Mutating a minibinder against a bacterial SH3 domain-containing protein

The target is an SH3 domain-containing protein from Gammaproteobacteria, possibly a single domain of it. The binder is an 83-residue miniprotein.

Target sequence: MKYVVIQAHRSGYPRPIRVAKGDLLEIGQRYEGNESWLDWYLCTCAGQEPGWIPAQLIERVGVAQGRALEHYSAHELDVDPGQQVLALLPMNGWLWCRRAGNGELGWLPLEKLQLLE

Starting binder: QELLAQLKEALRELRAQNPGLSESTFEAIRRSAQRHFISAVMEGEFDEEDGESSKEVPVTHRGRTYTFEMRRAGGRLTVRLLQ

Predicted starting complex, target first:
Amino acid sequence: MKYVVIQAHRSGYPRPIRVAKGDLLEIGQRYEGNESWLDWYLCTCAGQEPGWIPAQLIERVGVAQGRALEHYSAHELDVDPGQQVLALLPMNGWLWCRRAGNGELGWLPLEKLQLLE
Amino acid sequence: QELLAQLKEALRELRAQNPGLSESTFEAIRRSAQRHFISAVMEGEFDEEDGESSKEVPVTHRGRTYTFEMRRAGGRLTVRLLQ
Repeated sequence: MKYVVIQAHRSGYPRPIRVAKGDLLEIGQRYEGNESWLDWYLCTCAGQEPGWIPAQLIERVGVAQGRALEHYSAHELDVDPGQQVLALLPMNGWLWCRRAGNGELGWLPLEKLQLLE
Repeated sequence: QELLAQLKEALRELRAQNPGLSESTFEAIRRSAQRHFISAVMEGEFDEEDGESSKEVPVTHRGRTYTFEMRRAGGRLTVRLLQ
């Protein structure tokens, strides 16, 4: 679904967590979203600042230890009003989007977007 | 949401066709299918613009394989159980 940016967005995390399949994680506090099949955990991966990862992508291997089951990025897009994006996956008030024009993938908050169709 | 509703229906069909599945087996299949669909979408495998794309997601549990199809056509995402 296509959206237009109605409010500028800049990432609130200067170094968003990014993990590759097989990366070891320290699993912290749990956050539950509005969708019953998606949960988020605040995780740490070696050399990176903490970030939220969906529970579906984490294999728990200990009490507070896990392994990334797939590639995942907490990257957020930097956008200005009037730019267009394709929303690919909604998650707890955010959308995983593809930026029109350059194809960059990243998160945007729904509140800064307006549906075009 | 449409994807979640369609996945729930596909899993309901799976249980109806396989009444002997334990709850733990059913849950494992559900988690694996959800994980594959989330990963595929986040990797950009399903473009929402024009055109049509599909992906078969085989989920193997204890030697049995259950295959789901995720399809995007006309901006619509659908999920169904294959045999």

The site on the target combines aromatic residues (W37, Y72, W96, W107) and leucines (L57, L86, L88, L89) with polar residues such as Q56 and E70. The binder lays its second helix across this surface, while its first helix reaches target W37. All structures and outcomes here are computed, and none has been checked by experiment.

Each step mutates the binder that is best so far, called the reference, and is compared with it.

1. Q34->M changes a glutamine in helix 2 that rests against target W37 and Q56. Predicted binding is unchanged, and the starting design remains the reference. Methionine keeps both partners, with some contacts shifting elsewhere, which suggests that the amide is dispensable here.

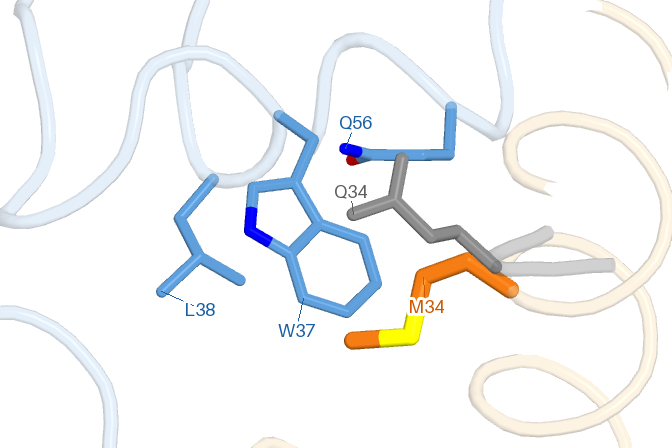
Q34->M, with the old side chain in gray, the new one in orange, and target W37, L38 and Q56 in blue. Each close-up shows one of several predicted models, with close polar atoms joined by dashes; the text counts only contacts that most of the models share.

2. L4->R puts a charge in helix 1, where leucine lies against target W37. The calculation has no real preference, so the mutation is set aside. Arginine meets target S36 instead, implying that the leucine's contact with W37 is replaceable.

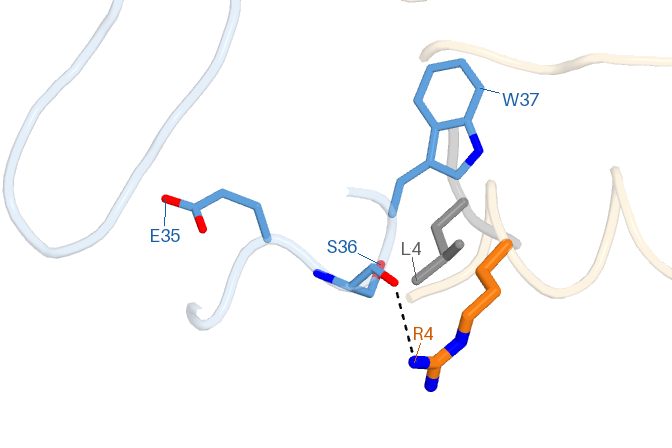
L4->R beside target E35, S36 and W37.

3. M42->A shortens a helix 2 residue that nestles among target Y72, L89, W96 and W107 and hydrogen-bonds to W96 through its backbone. The result is a large predicted loss, and methionine stays. The binder can no longer be placed reliably. Alanine probably leaves empty a hydrophobic pocket that the long, flexible methionine fills.

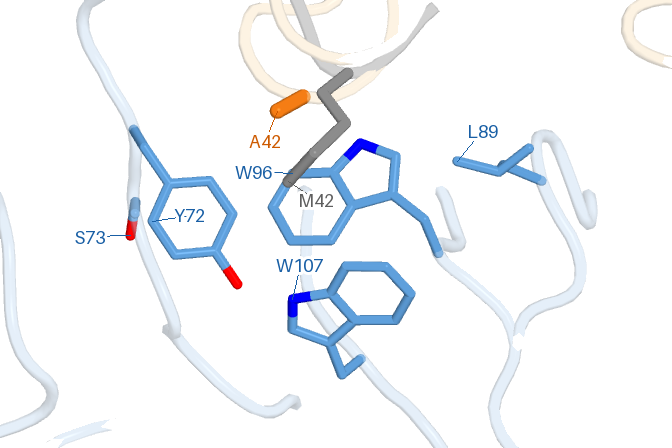
M42->A among target Y72, L89, W96 and W107.

4. E43->W replaces the next residue, a glutamate that only grazes target H71 and L105. Predicted binding is improved, and this design becomes the reference. Tryptophan lies against target H71, Y72, S73, W96 and L105 and forms a hydrogen bond to the H71 backbone. Its broad ring likely buries surface that glutamate left open, while the ring NH offers a hydrogen-bond donor.

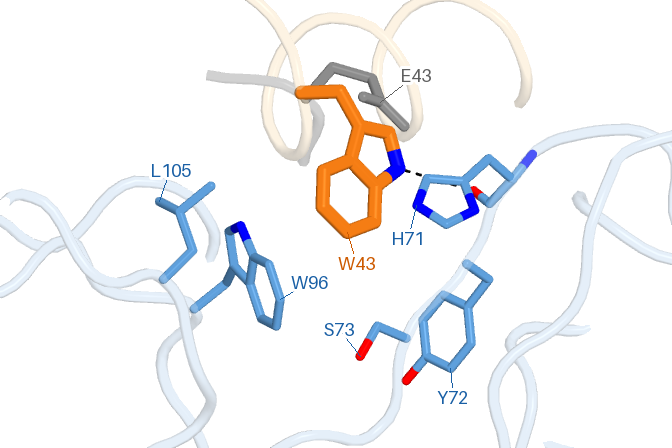
E43->W with target H71, Y72, S73, W96 and L105.

5. K8->R + W43->S + E48->D + R72->F alters that tryptophan, a helix 1 lysine salt-bridged to target E35, and loop and strand residues that brush target L86 and L88, respectively. The combination is predicted to impair binding and is dropped. Binder R8 has no steady partner, S43 only skims target L105, D48 skims L86 and R98, and F72 leans on L86. Binder M42 also loses its hydrogen bond to target W96. Removing the tryptophan ring is the likeliest cause, though it is not isolated.

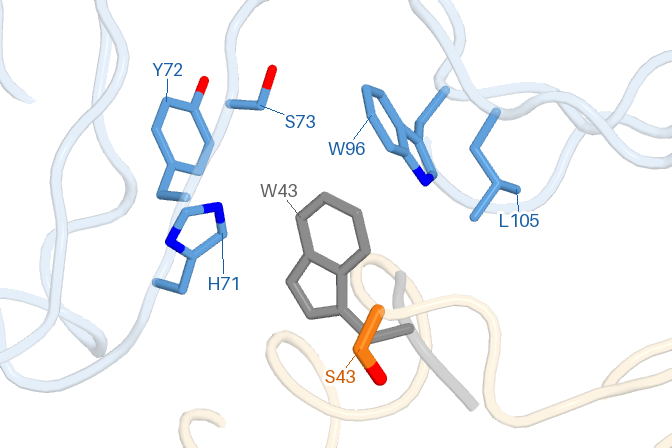
W43->S with target H71, Y72, S73, W96 and L105.

6. Q1->F + V41->Y + W43->S + G75->M combines the same replacement of W43 with a change to a helix 2 valine that contacts target L88 and L89. Binder loop residues Q1 and G75 scarcely reach target P90 and M1. Predicted binding is sharply reduced, and the reference stands. No dependable complex emerges. Since serine 43 still allowed one in step 5, the other mutations probably contribute, perhaps through crowding by the tyrosine.

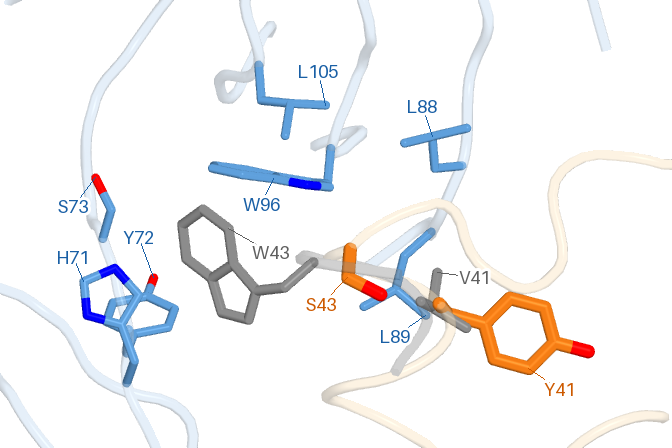
W43->S and V41->Y near target H71, Y72, L88, L89 and W96.

7. V41->L lengthens the valine facing target L88 and L89 by one carbon. This is expected to enhance affinity and is carried forward. Leucine retains only the L89 contact, so the contacts do not explain the gain. It may fit more snugly, or help because leucine suits a helix better than valine does.

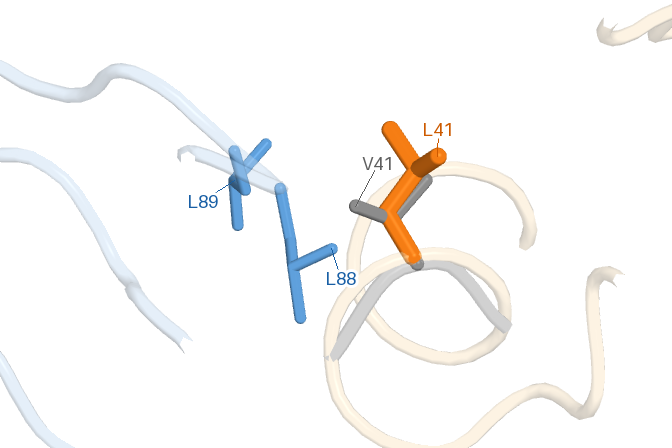
V41->L beside target L88 and L89.

8. Q34->F replaces the glutamine that touches target W37 and Q56 and, in this reference, hydrogen-bonds to Q56. Predicted binding stays about level, so glutamine is retained. Phenylalanine touches the same pair without the hydrogen bond, and binder D47 gains contact with target L88. As in step 1, nonpolar contact seems an adequate substitute for the amide.

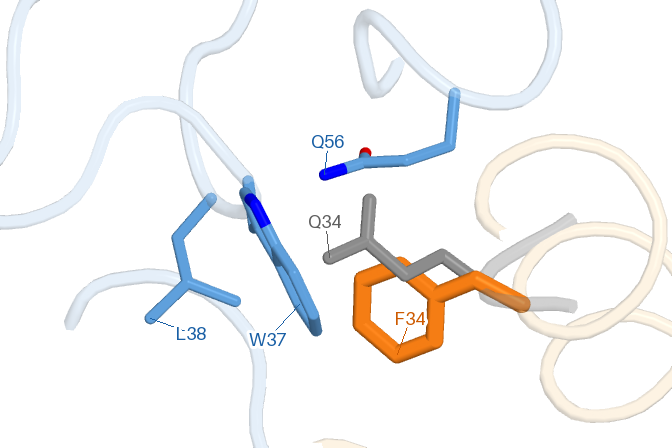
Q34->F with target W37, L38 and Q56.

9. E48->D shortens a loop residue that currently has no lasting target contact. There is neither a predicted gain nor a loss, and the reference is kept. Aspartate meets target L86, and binder L3 meets target W37, but these peripheral contacts apparently add little.

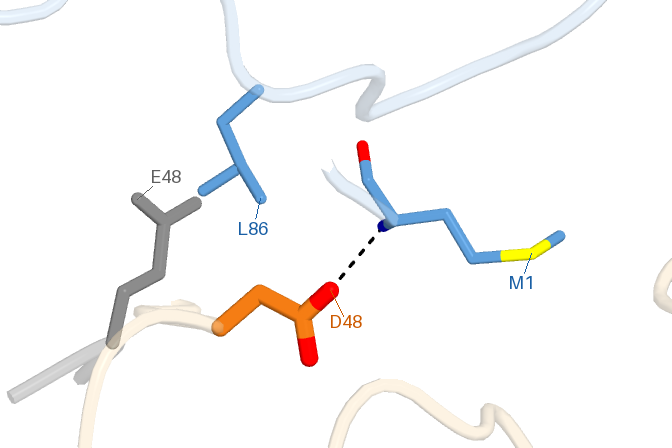
E48->D near target M1 and L86, with the old binder superimposed on the new pose.

10. K8->R + R30->H + W43->F + R72->P changes the lysine that contacts target E35 and W37, the tryptophan bonded to target H71, and arginines lightly touching target W37 and L88. The calculation strongly disfavors the set, which is discarded. The binder's placement is too uncertain to read contacts. Phenylalanine lacks tryptophan's hydrogen-bond donor, and proline could disrupt the binder's second strand, but the blame cannot be assigned.

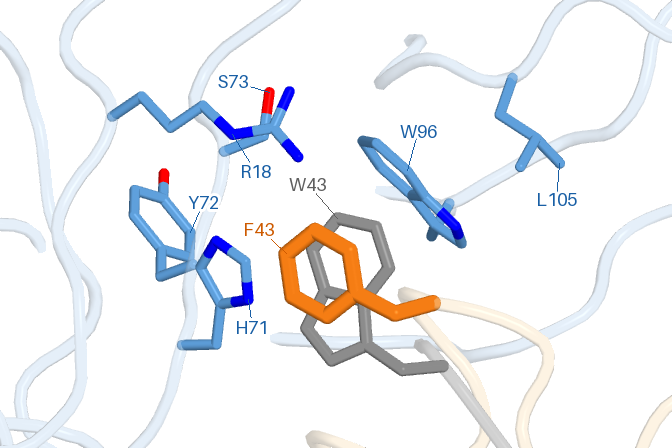
W43->F with target H71, Y72, S73, W96 and L105.

11. L4->F enlarges the helix 1 leucine next to target W37. Predicted binding is unchanged, and leucine stays. The ring reaches target W37, L38 and P90, while binder K8 loses its salt bridge to target E35. These effects may cancel, or position 4 may simply matter little, as step 2 suggests.

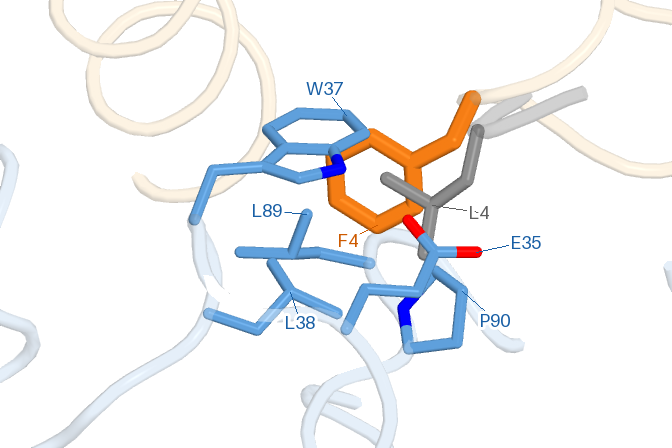
L4->F among target E35, W37, L38, L89 and P90.

12. R35->W + E48->W replaces a helix 2 arginine that forms a salt bridge with target E70 and lies along Q56, L57 and L69, together with the unengaged loop glutamate. A large predicted loss follows, and neither mutation is kept. No credible bound arrangement is found. Trading the charge pair for a bulky ring is a plausible cause, although tryptophan 48 could also interfere.

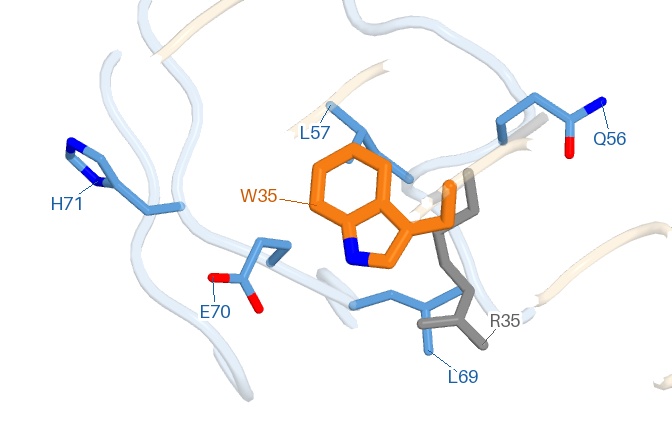
R35->W with target Q56, L57, L69 and E70.

13. L4->H + L41->M + M42->W + W43->D changes the leucines touching target W37 and L89, the methionine in the aromatic pocket, and the tryptophan covering target H71 to S73. The set is expected to reduce affinity greatly and is rejected. The model finds no convincing position for the binder. Tryptophan may overfill the methionine's pocket, while aspartate puts a short, charged group where a broad ring lay.

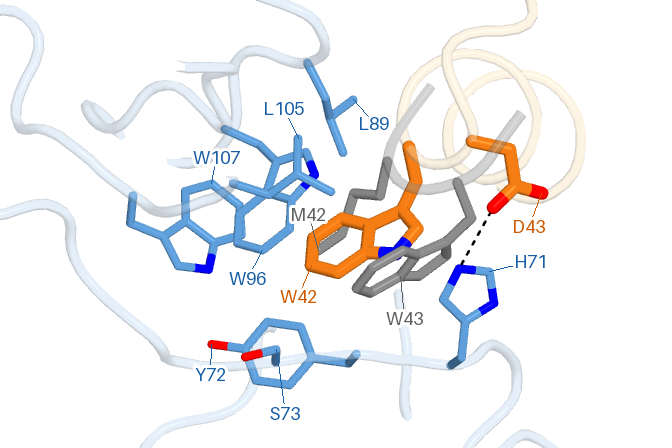
M42->W and W43->D among target H71, Y72, L89, W96, L105 and W107.

14. L3->P + S39->N changes a leucine at the start of helix 1 that just reaches target L89, and a helix 2 serine hydrogen-bonded to target E70. The pair is favored by the calculation and enters the reference. Proline grazes target P90, and asparagine touches E70 without the hydrogen bond. These contacts offer no clear explanation, and neither mutation can be credited alone.

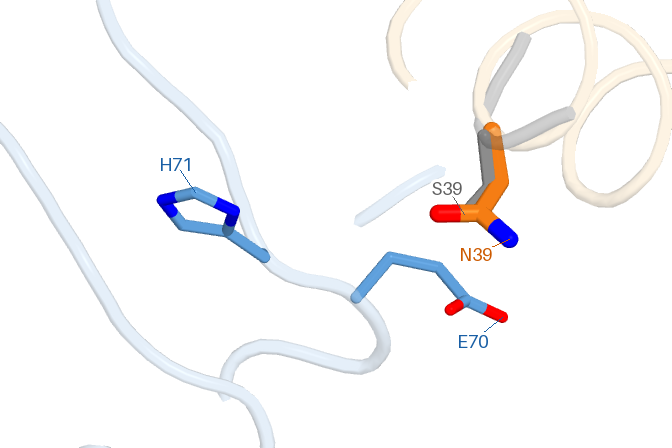
S39->N beside target E70 and H71.

15. R30->Y + M42->F replaces a helix 2 arginine that brushes target S36 and the methionine enclosed by target Y72, L89, W96 and W107. Predicted binding falls steeply, so both original residues stay. There is no trustworthy complex to inspect. Taken with steps 3 and 13, this suggests that the pocket needs methionine's shape and flexibility as well as its hydrophobicity, though tyrosine 30 may share the blame.

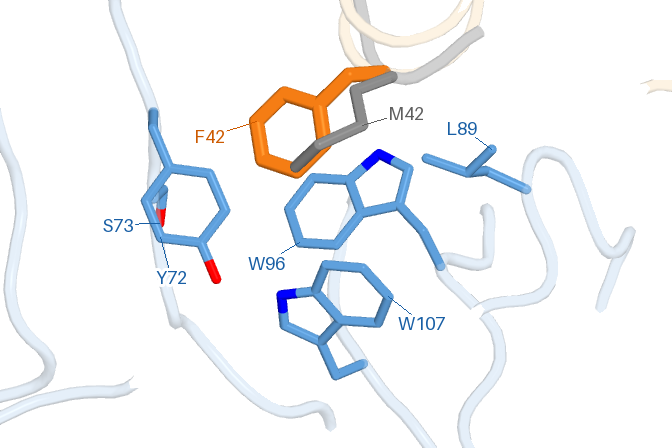
M42->F among target Y72, L89, W96 and W107.

16. R30->N + L41->Q changes the same arginine near target S36 and the leucine against target L89. The predicted effect is neutral, and the pair is not adopted. Asparagine has no steady partner, while glutamine keeps the L89 contact and hydrogen-bonds to the target L88 backbone. That bond may be offset by losses elsewhere, including binder R31's hydrogen bonds to the backbone of target A55 and I58.

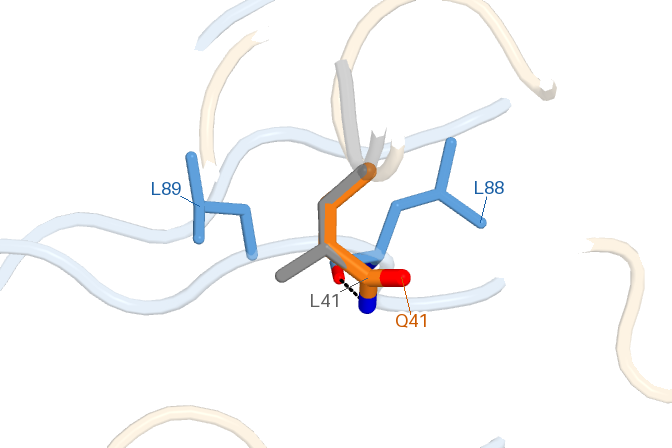
L41->Q beside target L88 and L89.

17. T25->S + Q34->F + H36->F + E48->Q changes the glutamine against target W37 and Q56, the loop glutamate now resting on target L86, and helix 2 residues T25 and H36, which lack stable target contacts. The set is predicted to improve binding and becomes the reference. Binder S25 remains unengaged, F34 keeps contact with W37 and Q56, F36 skims target E70, and Q48 meets target R98. Binder D47 gains contact with target L88, while binder R35 approaches the like-charged target K21. Q34->F alone was neutral in step 8, so the gain probably depends on the other mutations or on their combination.

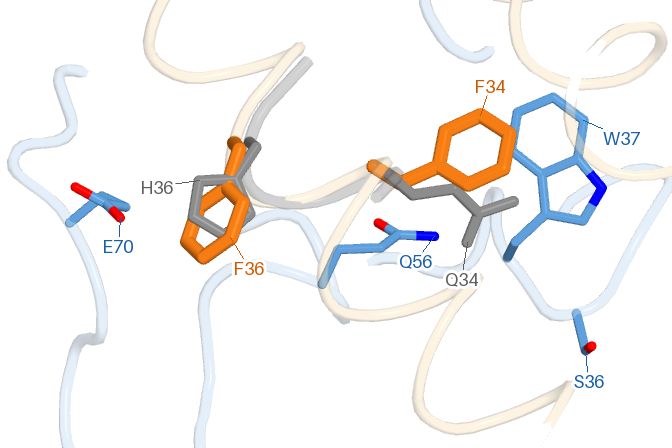
Q34->F and H36->F with target S36, W37, Q56 and E70.

The best design overall is that of step 17, with predicted binding far better than at the start. It carries L3->P + T25->S + Q34->F + H36->F + S39->N + V41->L + E43->W + E48->Q.

Final binder: QEPLAQLKEALRELRAQNPGLSESSFEAIRRSAFRFFINALMWGEFDQEDGESSKEVPVTHRGRTYTFEMRRAGGRLTVRLLQ

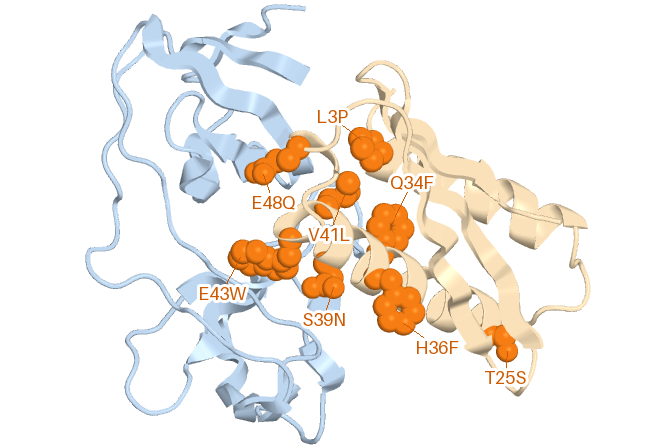
The final complex, with the target in pale blue, the binder in pale orange, and side chains that differ from the start as orange spheres.

Against this target, the predictions favor a helix anchored by neighboring hydrophobic residues. Binder position 42 does best as methionine, fitted among target Y72, L89, W96 and W107. Position 43 does best as tryptophan, covering the adjacent surface and bonding to the target H71 backbone. Beside them, position 41 favors a medium-sized side chain against target L89: leucine is preferred to valine, and glutamine appears tolerated.

The favored design supports these anchors with binder I38 against target Q56 and L57, and binder R31 bonded to the target backbone. Salt bridges link binder R35, K8 and D47 to target E70, E35 and R98, respectively, although none of these binder residues is tested alone. Binder positions 4 and 34 accept both polar and nonpolar side chains, and extra peripheral contacts do not by themselves bring a predicted gain.

The clearest thing to avoid is shrinking binder M42 to alanine. On the weaker evidence of combined mutations, the predictions also disfavor aromatic rings at 41 or 42, smaller residues in place of W43, and a bulky ring in place of R35.